Mutating a minibinder against a cupin domain

The target was a cupin domain-containing protein from Bacteroidota.

Target sequence: MSDVIFEPKARNSWHSHPGGQILIATAGKGYYQEKGKPIQVLNPGDVVAIPADVVHWHGANSDSGFTHIAINTKVHLGATQWYAPVTEEEYNHK

Starting binder sequence: SRPYRADLSNPRHLREFKRLVAAAESLPGKLTKSKKVVADFVKFMNKLRKNGKLPEVKDPDDQ

This is the structural model for those sequences.
């Protein structure tokens, strides 16, 4: 369980968790996207339950930072699997 | 920058963590607004932050 802070426009790469992940949005405004689906907005008070092996990314909107708690569940199933960076075009496709 | 990572080696903290995870996982749907679940996690994280040295730091933002 960790506390994560993104600067405006900052985001992680496409990734998945073999044990799943929970995001607890606490401050700012964020984005969350599963591969092949539209970007969703995250606001403080939002809870995201990310299923095992679902490829996704999350980060801050362009105007403010975003803060969330990250919980990797069932961590014995393996480490995070990282893929490509999220491009400017992907980040802006809303 | 590296996030704060909670130390859950204490059995009482691990039990409380598991209860909070179960509450979050019981929410209907993949994206849900829950003031209670969020507040409970924030309170728990703040309790651990007061008690803990940071353990081994891992970067969940792994870029």
């Amino acid at each position: 369980m960790s506390d994560v802070i993104f600067e405006p426009k900052a985001r992680n790469s496409w990734h998945s968790h073999p044990g799943g992940q929970i995001l607890i949005a606490t401050a700012g405004k964020g984005y969350y996207q599963e591969k092949g689906k539209p970007i969703q907005v995250l606001n403080p008070g939002d809870v995201v339950a990310i299923p095992a092996d679902v490829v996704h990314w999350h980060g801050a909107n362009s105007d403010s930072g975003f803060t969330h708690i990250a919980i990797n569940t069932k961590v014995h199933l393996g480490a995070t699997q990282w893929y490509a960076p999220v491009t400017e075009e992907e980040y802006n496709h809303k | 920058s590296r996030p704060y990572r909670a130390d859950l080696s204490n059995p009482r903290h691990l039990r409380e963590f598991k209860r909070l995870v179960a509450a979050a996982e019981s929410l209907p749907g993949k994206l849900t607004k829950s003031k209670k679940v969020v507040a409970d996690f924030v309170k728990f994280m703040n309790k651990l932050r007061k008690n803990g040295k940071l353990p081994e730091v891992k970067d969940p933002d792994d870029q």

Nothing here was measured; every structure and every effect on binding is a computed prediction.

1. His13Asn made predicted binding essentially no different from that of the starting design, which remained the reference, or best design so far. Position 13 lay in the binder's first helix, where neither side chain kept a steady contact with the target.

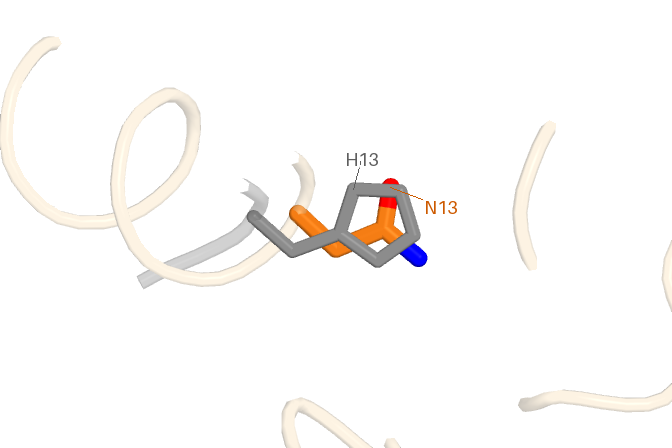
His13Asn, with the old side chain gray and the new one orange; target residues, blue in other close-ups, are too distant to appear. The close-ups each come from a single predicted structure, whose polar contacts are dashed; the text goes by what most predictions agree on, which may be fewer bonds.

2. In a word, the prediction for Asp61Ala was neutral. This loop aspartate near the binder's C-terminus only grazed target Asn12 and Trp82, and alanine made no lasting contact, so there was probably little to lose.

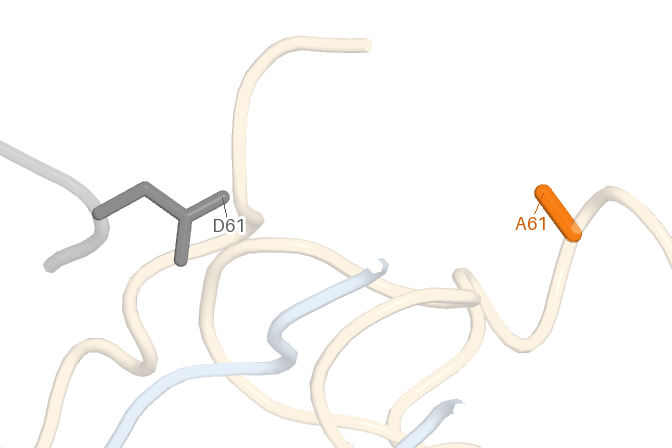
Asp61Ala, with the old binder laid onto the new pose and no target residue near enough to draw.

3. With Asp61Val, the binder was predicted to perform like the reference. The branched, hydrophobic valine found no steady partner on the target either, suggesting that the interface did not depend on the charge here. The binder kept Asp61.

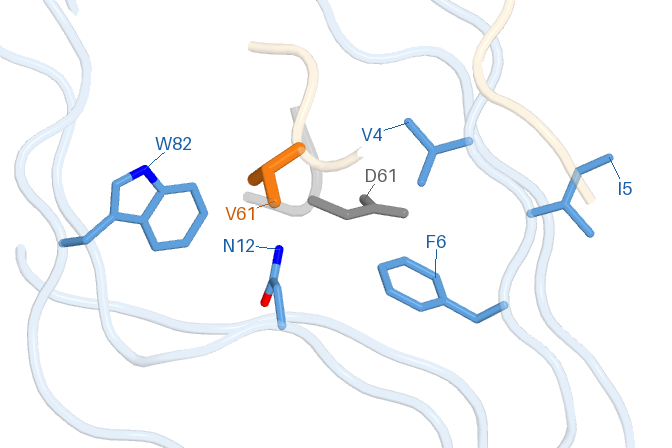
Asp61Val, shown with target Val4, Ile5, Phe6, Asn12 and Trp82.

4. Thr32Ile left modelled binding about the same. In the binder's second strand, both residues formed a backbone hydrogen bond with target Val47. Strands pair through main-chain atoms, which may explain why trading a hydroxyl for more hydrocarbon mattered little.

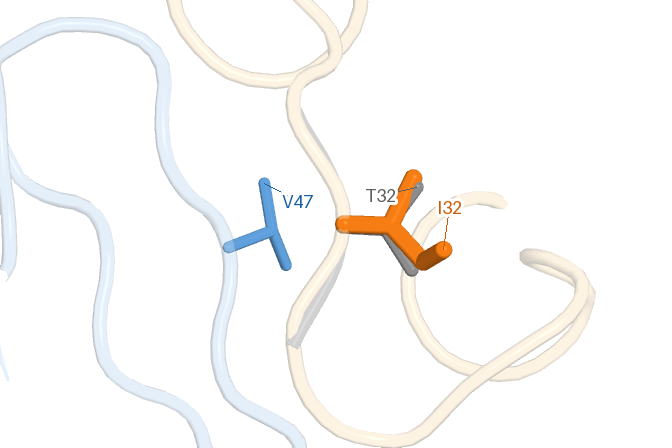
Thr32Ile beside target Val47.

5. The computed effect of Lys33His was best summed up as neutral. This second-strand lysine had formed a salt bridge with target Asp46, hydrogen-bonded to the backbone of target Pro44 and rested against target Gly45. Histidine kept the glycine contact and hydrogen-bonded to the aspartate, apparently a fair exchange.

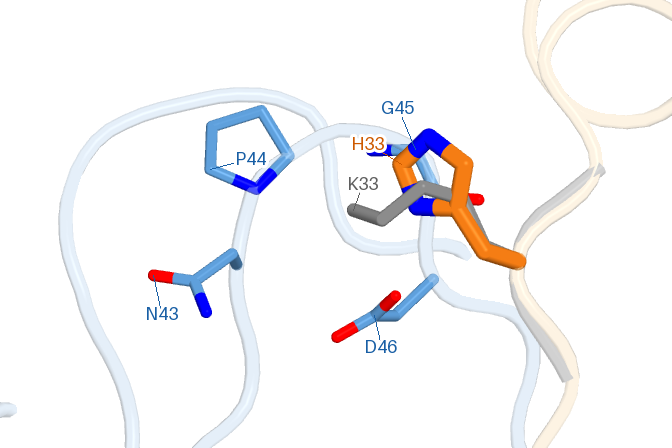
Lys33His with target Asn43, Pro44, Gly45 and Asp46.

6. With Glu25Trp, the binder was predicted to underperform the reference by a wide margin. The first-helix glutamate had leaned on target Ile22, and tryptophan also reached target Thr73. Elsewhere, binder Gln63 gained a backbone hydrogen bond to target Thr80, but binder Leu31 lost target Leu42, and binder Lys33 lost target Pro44 and Gly45. Accommodating the bulky indole may have shifted the binder and loosened its second strand.

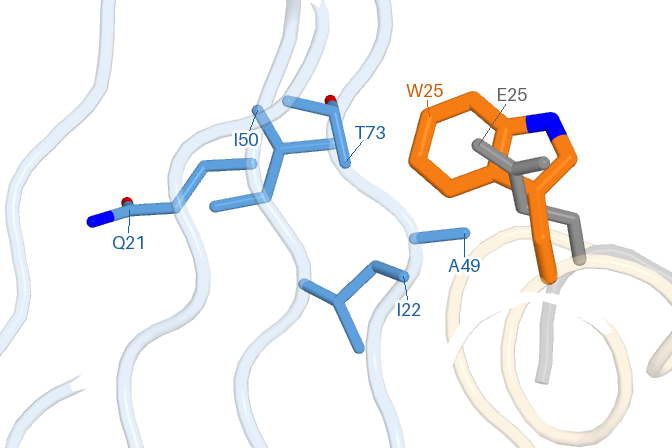
Glu25Trp among target Gln21, Ile22, Ala49, Ile50 and Thr73.

7. Lys30Leu made predicted binding far weaker. In the loop before the binder's second strand, lysine had touched target Glu34 and Pro51, formed a salt bridge with that glutamate and shared a backbone hydrogen bond with target Ala49, while lying near the like charge of target Lys37. The leucine variant could not be placed reliably on the target, so its contacts offered no explanation.

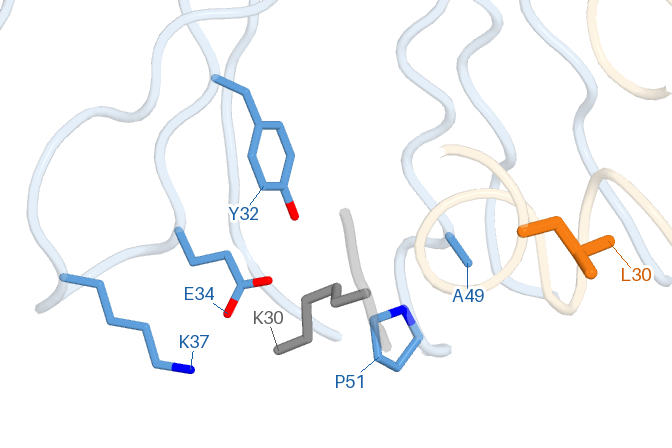
Lys30Leu, laid onto the earlier design's pose, with target Tyr32, Glu34, Lys37, Ala49 and Pro51.

8. Neutral was the word for Arg5Met in the prediction. The arginine, in the binder's first strand, merely brushed target Met1 and Ser2, and methionine brushed only the former. Neither side chain seemed to contribute much.

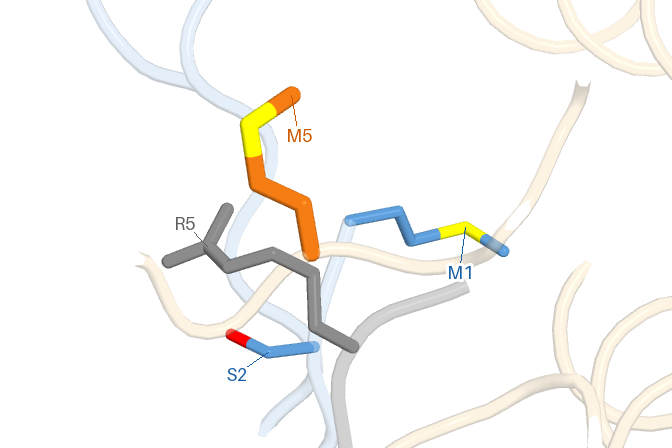
Arg5Met next to target Met1 and Ser2.

9. With Lys30Pro, the binder was predicted to outperform the reference, and the mutation was carried forward. Proline kept the backbone hydrogen bond with target Ala49 but gave up the contacts with target Glu34 and Pro51, while binder Met45 lost touch with target Ser2. The salt bridge was evidently dispensable. Removing the positive charge near target Lys37 may have helped, but leucine had removed it too and fared badly. A likelier inference is that proline's ring, which restricts backbone rotation, held the loop in a shape suited to strand pairing.

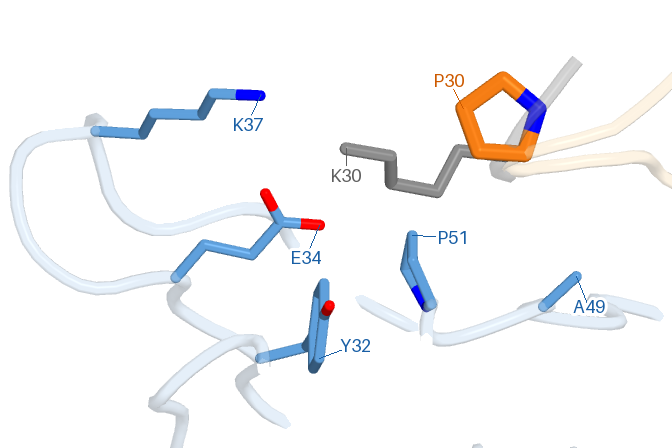
Lys30Pro with target Tyr32, Glu34, Lys37, Ala49 and Pro51.

10. Leu31Phe made modelled binding much weaker than that of the new reference. There, the second-strand leucine lay against target Asp46, whereas phenylalanine met target Tyr32, Gln40, Leu42 and Val48. Touching more of the target need not mean fitting it better, and the rigid ring may have been too large to sit comfortably beside the paired strands.

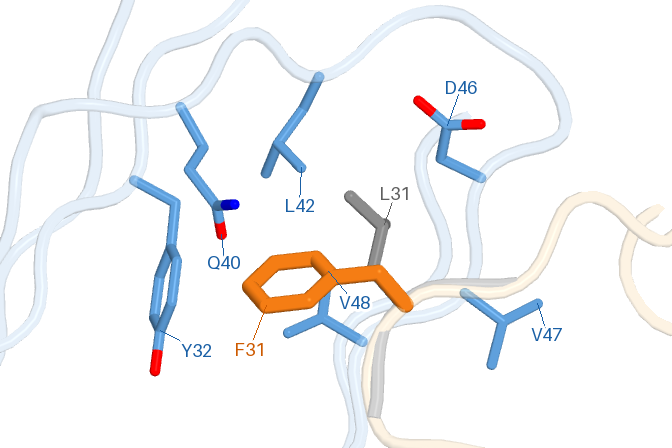
Leu31Phe among target Tyr32, Gln40, Leu42, Asp46, Val47 and Val48.

11. Put in one word, the prediction for Tyr4Phe was worse. Both first-strand residues made the backbone hydrogen bond with target Asp3. Elsewhere, binder Leu31 gained contact with target Gln40, and binder Val42 parted from target Thr26. Only a hydroxyl had been removed, and the contacts did not reveal why it mattered.

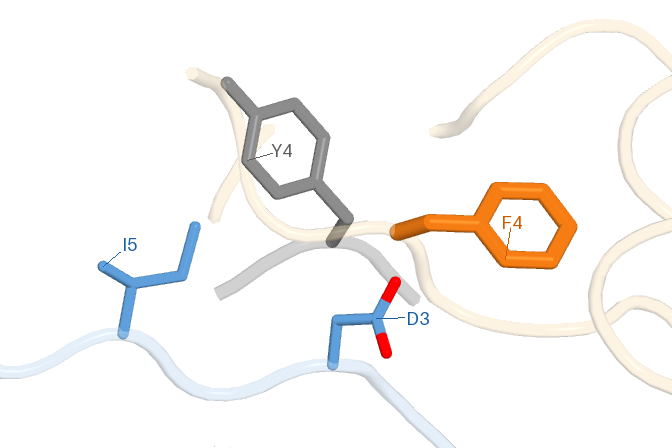
Tyr4Phe beside target Asp3 and Ile5.

12. With Phe44Tyr, the binder was computed to fall far short of the reference. Either ring, in the second helix, rested on target Met1, but the surroundings rearranged. Binder Tyr4 lost its backbone hydrogen bond with target Asp3 and settled against target Met1, while binder Ala6 lost both its hydrogen bond and its packing with that methionine. Binder Leu54 and Pro55 engaged target Asp3 instead. The added hydroxyl was plausibly ill suited to this hydrophobic spot and upset the first strand's pairing.

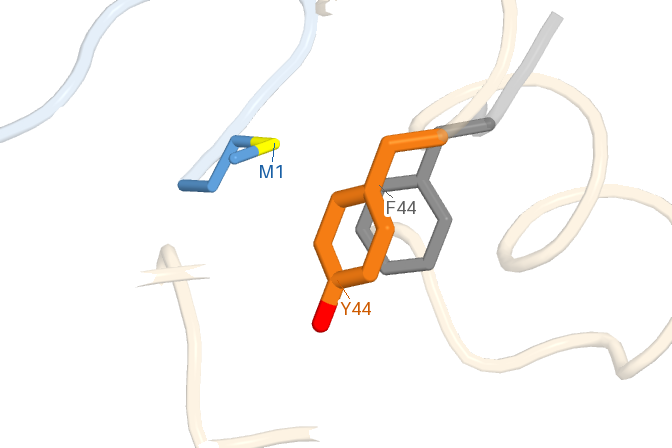
Phe44Tyr beside target Met1.

13. Pro3Val made predicted binding far stronger, and it joined Lys30Pro in the reference. The first-strand proline had only skimmed target Asp3 and Val4, whereas valine nestled against target Val4. Binder Glu25 lost its contact with target Ile22. Beta-branched valine favors extended strands, while proline lacks a backbone NH and often disrupts them, so better strand geometry and hydrophobic packing may both have contributed.

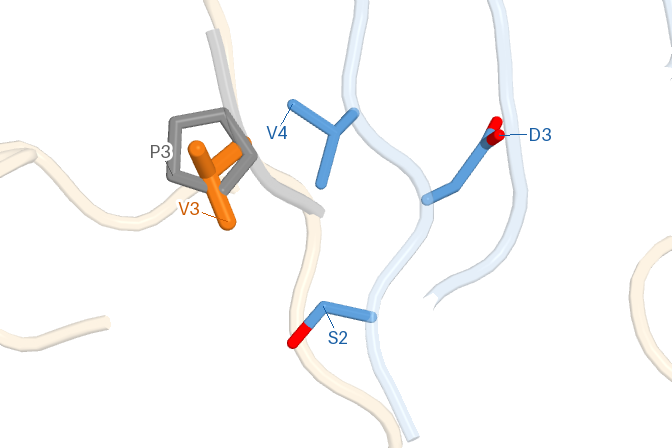
Pro3Val with target Ser2, Asp3 and Val4.

14. The one-word verdict on Phe41Leu, as modelled, was neutral. From the second helix, phenylalanine had covered target Met1, Ile24 and Ile71. Leucine no longer reached the methionine but retained both isoleucines, which apparently sufficed.

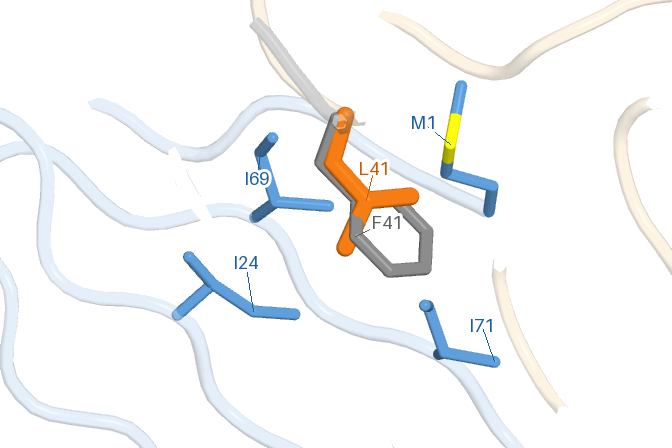
Phe41Leu among target Met1, Ile24, Ile69 and Ile71.

15. With Arg2Lys, the binder was expected to perform much like the reference. This first-strand mutation preserved both the positive charge and the backbone hydrogen bond with target Ile5.

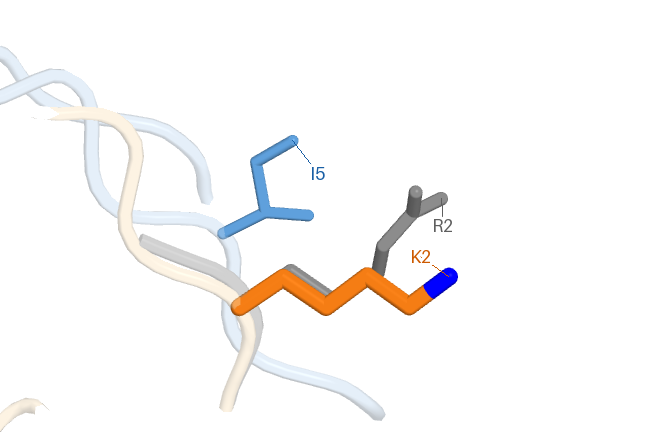
Arg2Lys beside target Ile5.

16. Val38Thr made no clear difference to computed binding. Threonine, similar in shape to valine, kept this second-helix position against target Ile24 and Gly45 and added a hydrogen bond to the glycine's backbone. That bond may only have repaid the cost of taking a hydroxyl out of water.

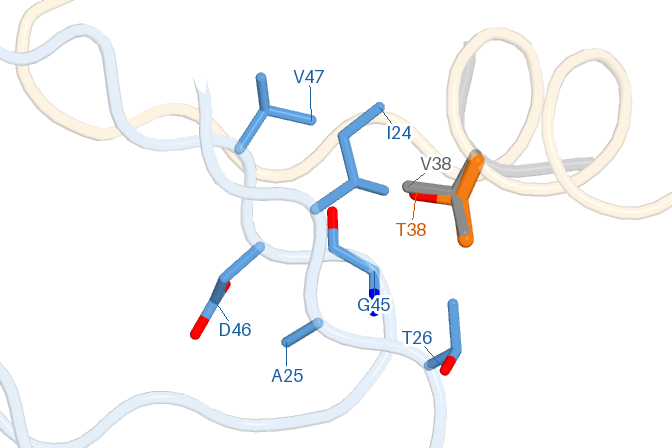
Val38Thr with target Ile24, Ala25, Thr26, Gly45, Asp46 and Val47.

17. Summed up in a word, Lys33Glu was predicted to be neutral. Reversing the charge removed the salt bridge with target Asp46 and the hydrogen bond to target Pro44, leaving only glancing contact with target Gly45 and Asp46. Together with step 5, this suggested that the lysine's polar contacts added little, as is common on protein surfaces where water competes for them.

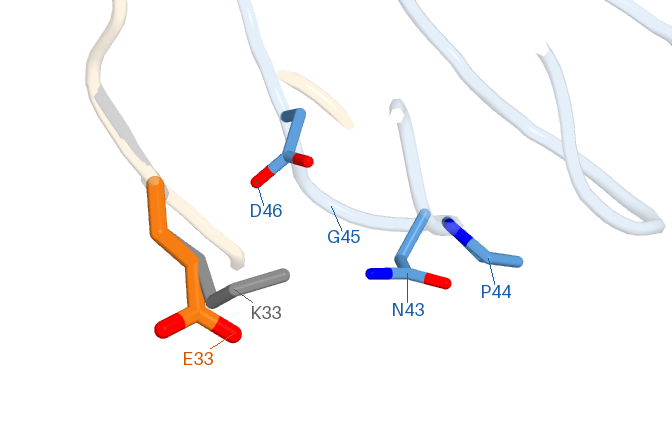
Lys33Glu with target Asn43, Pro44, Gly45 and Asp46.

18. With Arg2Met, the binder roughly matched the reference in the prediction, and the arginine stayed. Uncharged methionine made the same backbone hydrogen bond with target Ile5 as arginine and lysine had, so this position probably worked through its main chain.

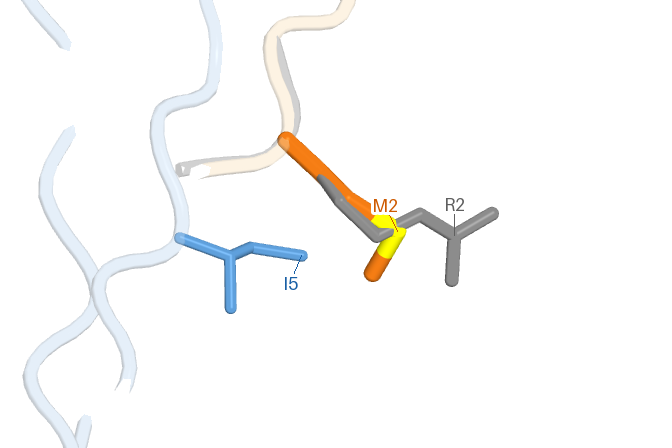
Arg2Met beside target Ile5.

The best design overall was Pro3Val + Lys30Pro. It was predicted to bind far better than the starting design, and its interface was modelled with confidence.

Final binder sequence: SRVYRADLSNPRHLREFKRLVAAAESLPGPLTKSKKVVADFVKFMNKLRKNGKLPEVKDPDDQ

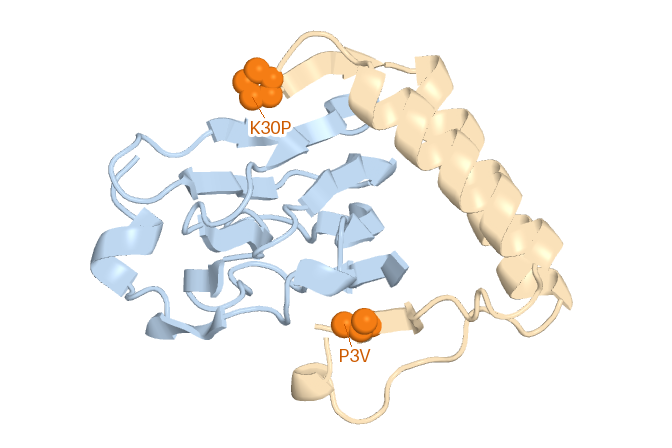
The whole final complex, with the target pale blue, the binder pale orange and the side chains of Pro3Val + Lys30Pro as orange spheres.

The predictions favored a binder that paired backbones with two stretches of this target. Binder positions 2, 4 and 6 bonded to target Ile5, Asp3 and Met1, and binder positions 30, 32 and 34 to target Ala49, Val47 and Gly45. Both gains came within these segments: a strand-friendly, hydrophobic valine at position 3 and a rigid proline in the loop at position 30.

The binder's helices supplied hydrophobic cover. Binder Phe17, Phe41 and Phe44 gathered around target Met1, while binder Val21, Ala24, Val38 and Met45 met target Ile71, Ile22, Ile24 and Ile69, respectively. Binder Arg49 added a salt bridge with target Asp3, although no step tested its value.

On the binder, the predictions favored keeping tyrosine at position 4 and avoiding tryptophan at 25, leucine at 30, phenylalanine at 31 and tyrosine at 44. They tolerated leucine at 41, threonine at 38 and every substitution tried at 2, 5, 13, 32, 33 and 61. Overall, they favored side chains that appeared to support the strand pairing over bulkier ones that simply touched more of the target.